# Shaping a minibinder for a RimI-like acetylase

A lone tryptophan marks the binding site on this target, a ribosomal protein S18 acetylase RimI-like enzyme from Bacteroidota. The site spans helices, strands and a glycine-rich turn, and the binder is a helical protein of 75 residues. All structures here are computed, and every verdict on binding comes from a prediction rather than a measurement.

Target sequence: MVLVEATAQQFPIIRELAYKIWPHTYGATHSQESLDYMLGTFYALSALEQQKEQGHVFILAQKADTFIGFVSYELHAEGSLATKIHKLYVLPEVQGTGVGKALVAYVIHQAKVHHDTTLYLNVNKQNSAISFYKKNGFEIIKDIVIDIGAGFIMDDYVMELIL

Starting binder: METAEEKVINDFLDEILKLSDPKEQQRIMFEAVRFALKNPAAFERVAKRKDFSPAKRKVLENAIKLYDYVIRQGQ

Co-folded model of the target and the binder:
């Protein structure tokens, strides 16, 4: 398995992965129609491009000739000494095989090399990934509620790993 | 002078304002923001306008929240 930084030309691959993964992650709490317009907006190529311009880094996980997951992160988030993981998704068929752990380990290494002291993320309270993050040393440090407009409220935990 | 892209964004806001079904308002809001993501300069100019009614201003504020969430945080 190889981890590679995604170019802008590879953002369609990230979009395709998200379309395959989101129904498994969020399909119990969202209709397919809702997922379709959320995915169409959150993973619009112009959205990913703007995130890259803001300093988000996208890493693809590749096994043989197949892309199987990705992570995106931001060093020095909001001018701090904290690295933020914005996205972490692994295809359902390879979950539990260490791909997610490898992606997180990559981000931990990058954070340390660039002198950040913590890693953090927001995760929906209903997301089964919370147990994964706990196993990798993250702790819940607070609750947040984000009104993102359009009638959506994000009811999340902030989880943190001290480096 | 309003550009074609600004007019499209403005028309989305008017469409949302006329709808009564929250699910349809939400769907069109996502469509509006998707268009705005492809046309950020036009969206910025629409966001700075001061000639909107209070109700239309609230629709615009919700579009700005969603746009900002998408480009700054995402999922």

Each round makes substitutions in the parent, the best design so far. Residues belong to the binder unless marked as the target's.

## The end of helix 4 and the face of helix 2

Round 1. What does R72I do near the end of helix 4?

Result: Predicted affinity falls sharply. R72 only grazes target Q54, H56 and H86, yet with isoleucine the binder cannot be placed reliably. Such light contacts do not explain so large a loss.

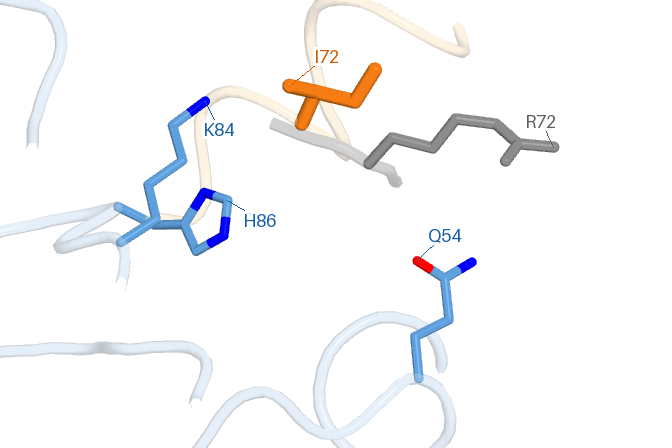
R72I overlaid on the parent's pose, with the old side chain gray, the new one orange, and target Q54, K84 and H86 blue. Throughout, dashed lines are the polar contacts of just the one model drawn; only those that persist from model to model count as bonds in the text.

Round 2. What about P40N in helix 3, with Y69V and R72T in helix 4?

Result: There is a steep fall in predicted affinity, and the binding position becomes uncertain. In the parent, P40 skims target Q50, while Y69 lies against target F42, I146, I148 and M154. Valine may be too small for that hydrophobic patch, but its effect is not isolated here.

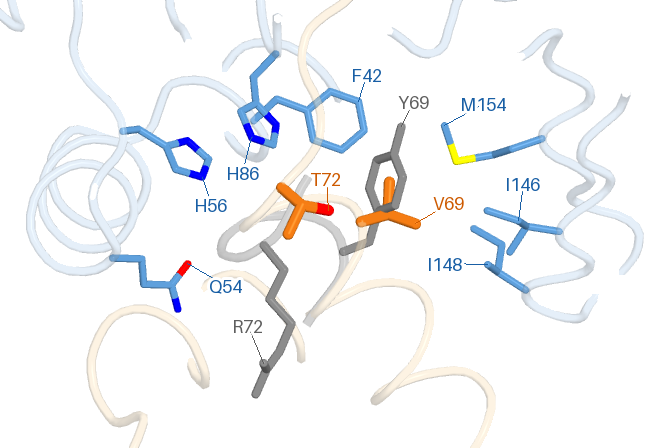
Y69V and R72T with target F42, Q54, H56, H86, I146, I148 and M154.

Round 3. How does R34L in helix 2 fare alongside I71T and R72L?

Result: Predicted affinity falls far below the parent's, with no dependable placement. R34 hydrogen-bonds to target T41 and the backbone of target Y37, which a leucine side chain cannot do, and I71 rests on target Q50. Any of the substitutions could be responsible.

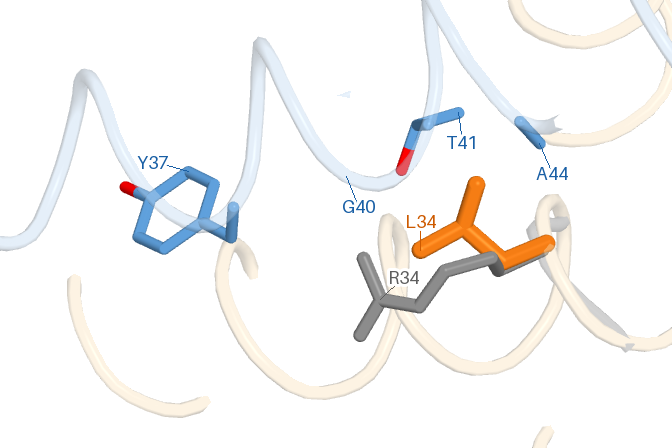
R34L overlaid on the parent's pose beside target Y37, G40, T41 and A44.

Round 4. What follows from a small polar side chain, R72S?

Result: Again, predicted affinity falls heavily. S72 makes no lasting contact, and Q26 and M29 lose their hold on target A150. Since both serine and isoleucine fare poorly, arginine's length or charge may matter indirectly.

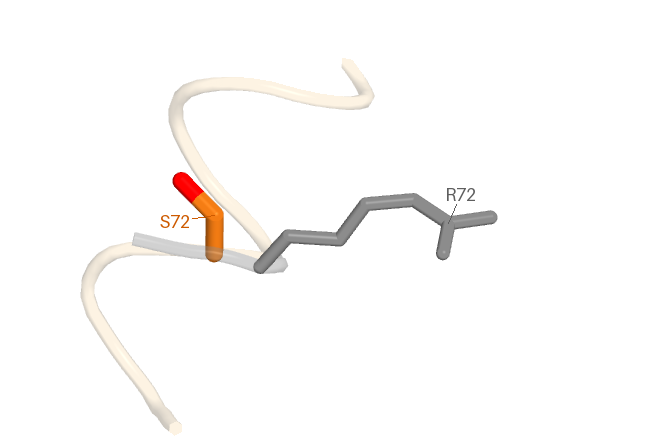
R72S, with the parent overlaid on the variant's pose.

Round 5. What happens when R34L, P40G and Y69V are combined?

Result: The fall in predicted affinity is large. The binder shifts, putting L34 against target S46 and Q50 and separating Q26 from target A150 and F152. V69 keeps most of the hydrophobic patch but misses target M154, and G40 has no steady partner. No single substitution can be blamed.

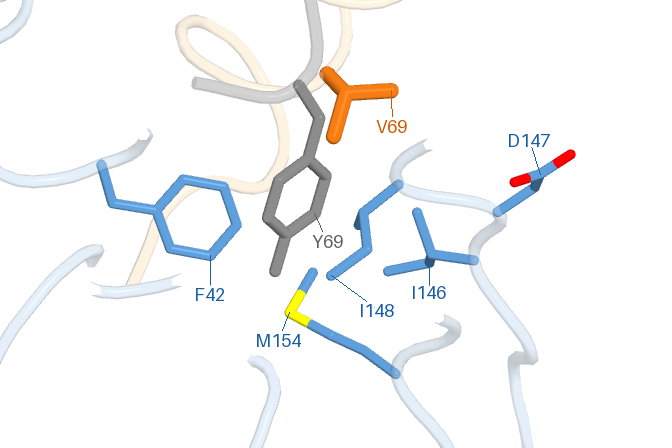
Y69V among target F42, I146, D147, I148 and M154.

Round 6. How does helix 2 respond to R34P alone?

Result: Predicted affinity falls, so the starting design is still the parent. Proline touches target T41 but lacks arginine's hydrogen bonds, and the bond from the F30 backbone to target T41 disappears too. With no backbone NH, proline may also distort the helix.

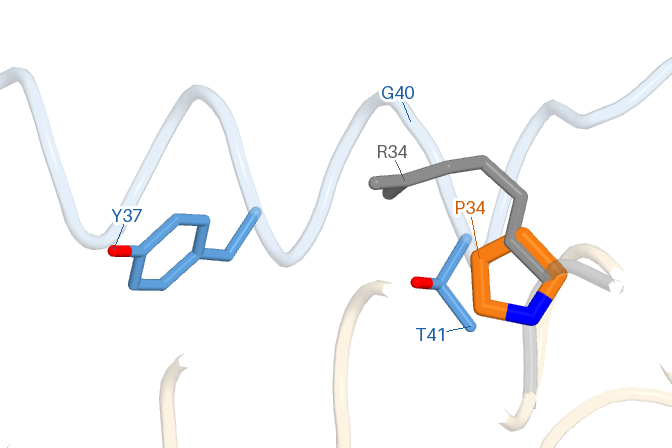
R34P beside target Y37, G40 and T41.

## The tail and its neighbours

Round 7. What does Q75P do at the binder's last residue?

Result: Predicted affinity rises, and this design becomes the parent. Proline keeps the contact with target W22 and the backbone hydrogen bond to target Y43, while trading target M154 for F42. Its compact, nonpolar ring plausibly suits these aromatic neighbours. Nearby, I71 gains a backbone hydrogen bond to target Q54 and Q73 bonds to target K84 and K87, although R34 loses its hydrogen bonds.

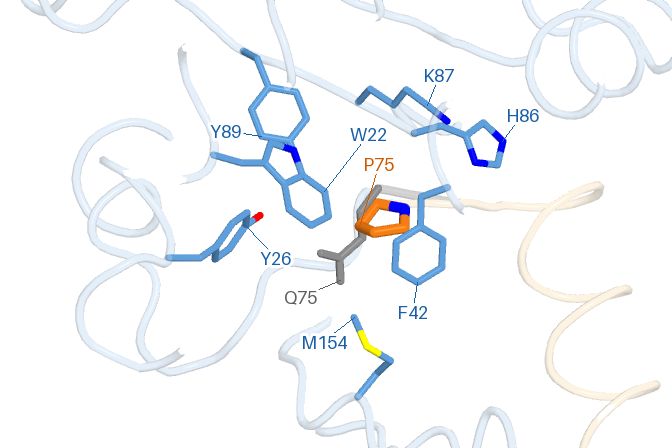
Q75P with surrounding target residues, including W22, F42 and M154.

Round 8. What comes of R27M and R34F in helix 2, together with P75Y?

Result: Predicted affinity falls steeply. Y75 reaches further than proline, adding target Y26, M154 and D156, while M27 adds target E33 and F34 exchanges target T41 for A44. Meanwhile, K65 loses its salt bridge to target D147 and Y69 leaves target I148. The new contacts may come at the expense of helix 4's fit.

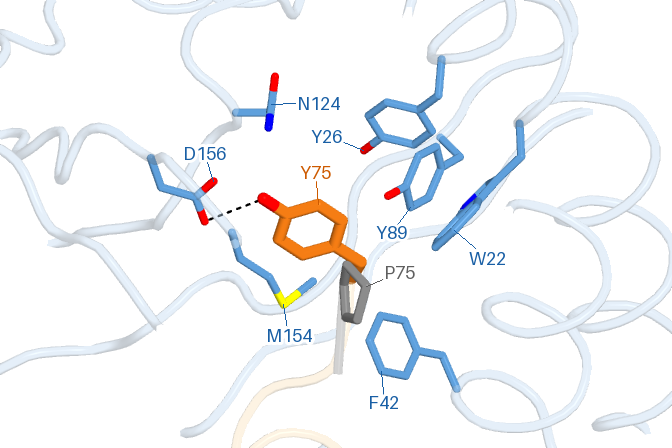
P75Y with nearby target residues, including W22, Y26, F42, M154 and D156.

Round 9. What is the effect of R72K, which keeps the positive charge?

Result: The affinity prediction falls. The backbone hydrogen bond from position 72 to target H56, present in this parent, is lost, as are those from I71 to target Q54 and Q73 to target K87. Lysine seems to seat the helix end differently.

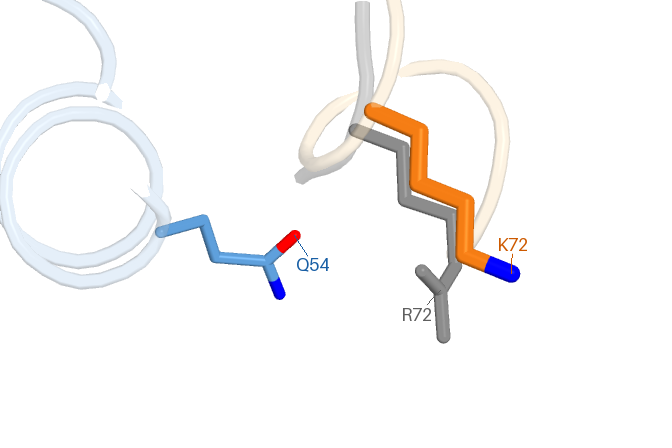
R72K beside target Q54.

## Helices 2 and 3 and the adjoining face of helix 4

Round 10. What does P22R do early in helix 2?

Result: Predicted affinity holds about level, and the parent stays. Where proline has no steady contact, arginine hydrogen-bonds to the backbone of target G151. Q26 loses its bond to target Y37, perhaps cancelling the gain.

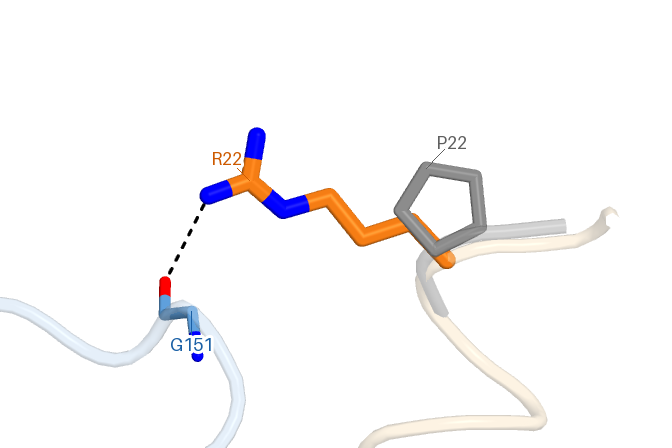
P22R beside target G151.

Round 11. And if P22R comes with R34K and P40R?

Result: Predicted affinity rises, and all three substitutions pass into the new parent. R22 bonds to the backbone of target A150, and K34 lies on target G40 and T41 as arginine does. Position 40, previously unengaged, now rests on target Q50 and forms a salt bridge with target E53. L37 and Y67 also gain hydrogen bonds to target Q50. The new charge pair is a plausible contributor, but P40R is not tested alone.

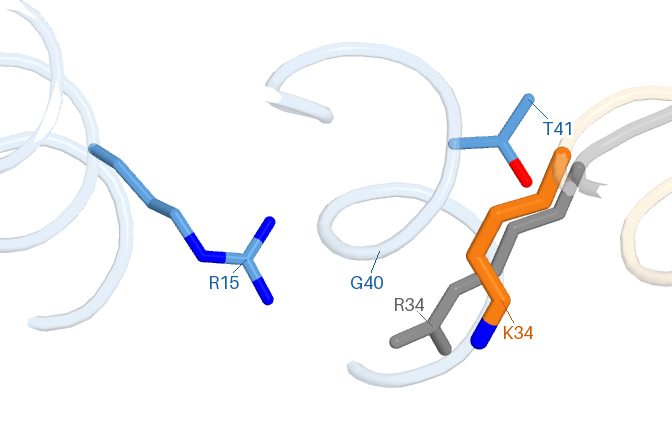
R34K with target R15, G40 and T41.

Round 12. How does K34F fare with K65G and Y67L in helix 4?

Result: A large fall in predicted affinity follows. F34 swaps target T41 for A44, G65 gives up target I148, and L67 cannot make tyrosine's hydrogen bond to target Q50. The R40 salt bridge also goes. Glycine may loosen the helix as well, though these effects cannot be separated.

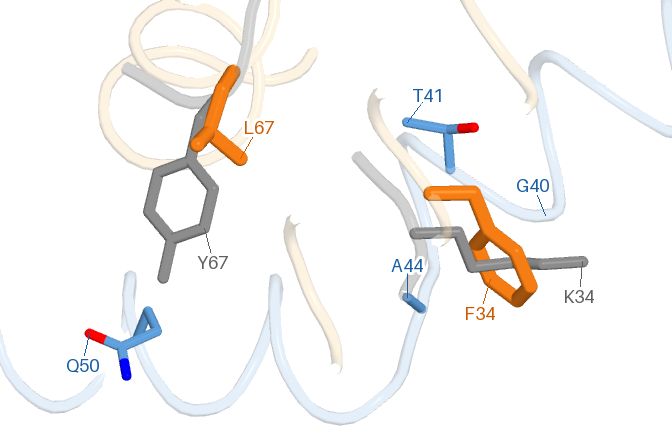
K34F and Y67L with target G40, T41, A44 and Q50.

## Helix 4 and the rim of the site

Round 13. What does R72K do in the present parent?

Result: Predicted affinity is essentially unchanged, and arginine stays. Both side chains brush target H56 and H86. This parent already lacks the backbone bonds lost in round 9, which may be why the same substitution now costs so little.

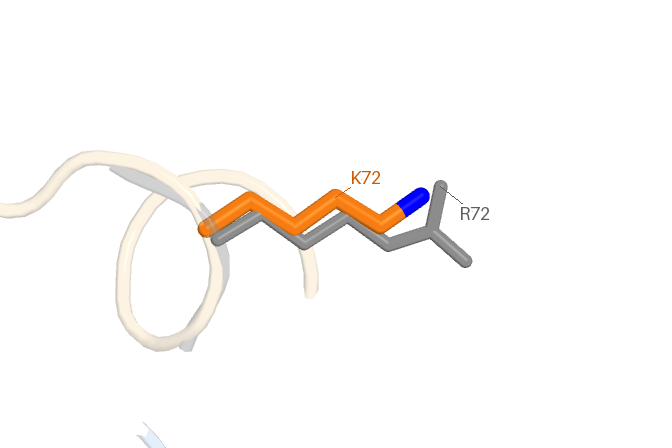
Close-up of R72K.

Round 14. What happens with Y69I alone?

Result: Predicted affinity falls markedly. Isoleucine still meets target F42, I146 and I148, but not M154. The binder shifts, and F30 comes away from target Y37 and M38. Consistent with the valine variants, a short, branched side chain appears unable to replace the long aromatic one.

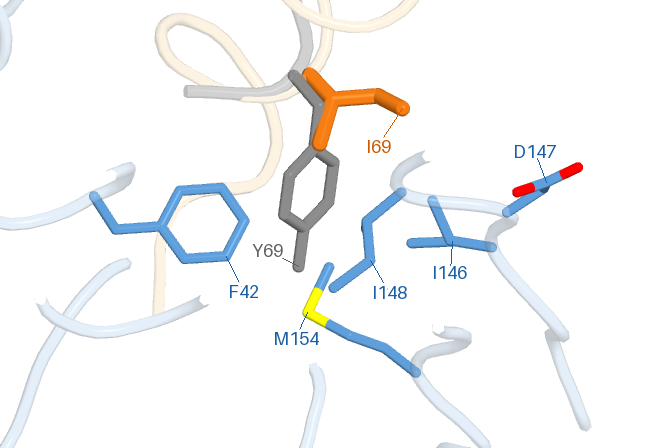
Y69I among target F42, I146, D147, I148 and M154.

Round 15. What about E2L near the N-terminus, with N62D and R72K in helix 4?

Result: Predicted affinity scarcely moves, and none is kept. Position 2 has no steady target contact either way. D62 stays against target G149 and A150 and adds a hydrogen bond to the latter's backbone, while K72 makes a backbone bond to target H56. Extra hydrogen bonds need not bring a net gain.

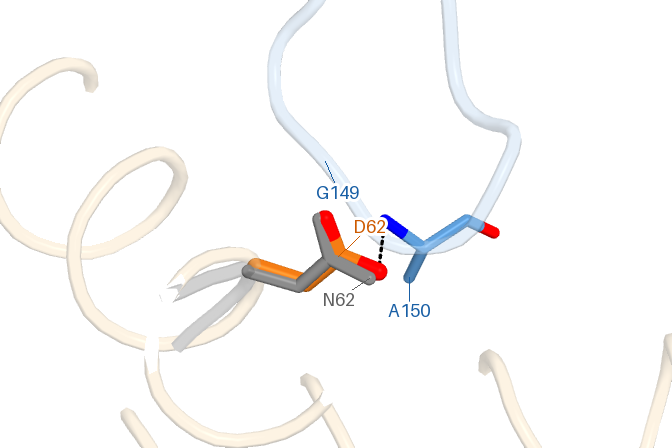
N62D beside target G149 and A150.

Round 16. What does the charge reversal K38D do in helix 2?

Result: Predicted affinity stays about the same, and the parent is retained. Aspartate hydrogen-bonds to target S46, which lysine only skims. Competition from water may leave such a bond worth little.

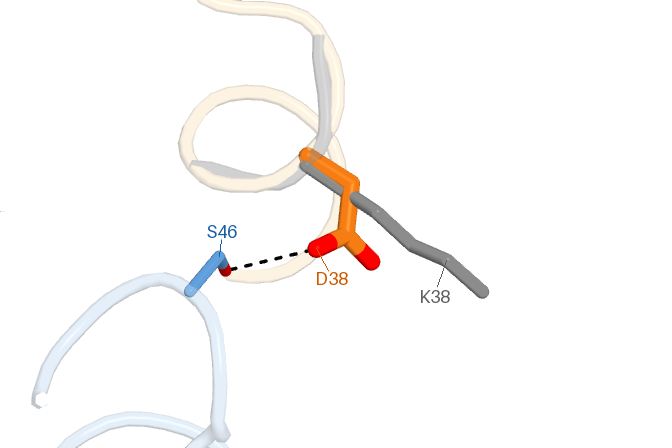
K38D beside target S46.

## The whole interface

The best design comes from round 11 and carries P22R, R34K, P40R and Q75P. Its predicted affinity is far above the starting design's, and its interface is modelled with confidence.

Final binder: METAEEKVINDFLDEILKLSDRKEQQRIMFEAVKFALKNRAAFERVAKRKDFSPAKRKVLENAIKLYDYVIRQGP

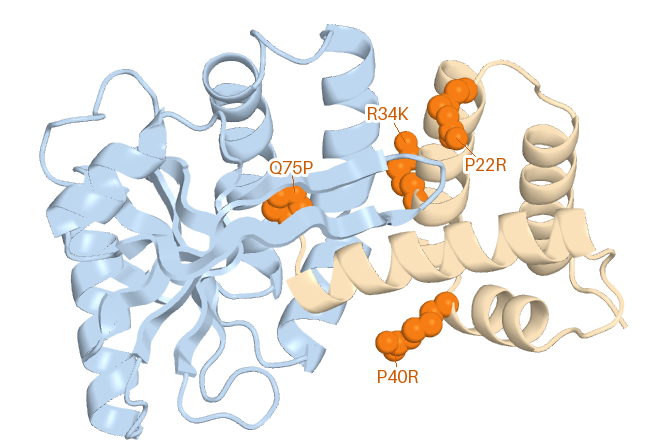
The final complex, with the target pale blue, the binder pale orange and side chains that differ from the start as orange spheres.

The predictions favor an aromatic core: F30 against target Y37, M38, F42 and F152, and Y69 spanning target F42, I146, I148 and M154. The case for F30 rests on contacts alone, since it is never varied. At position 75, they favor a compact proline against target W22 and F42.

Around that core, they favor lysine or arginine at 34 beside target T41, and arginine at 72, where lysine is tolerated in only one of the parents tried. R22 by the target's glycine-rich turn, R40 facing target E53 and Y67 bonding to target Q50 are supported only in combination. The choices to avoid are short, branched side chains at 69, uncharged ones at 72 and proline at 34. Leucine or phenylalanine at 34 is also suspect, as predicted affinity falls sharply in every combination containing either.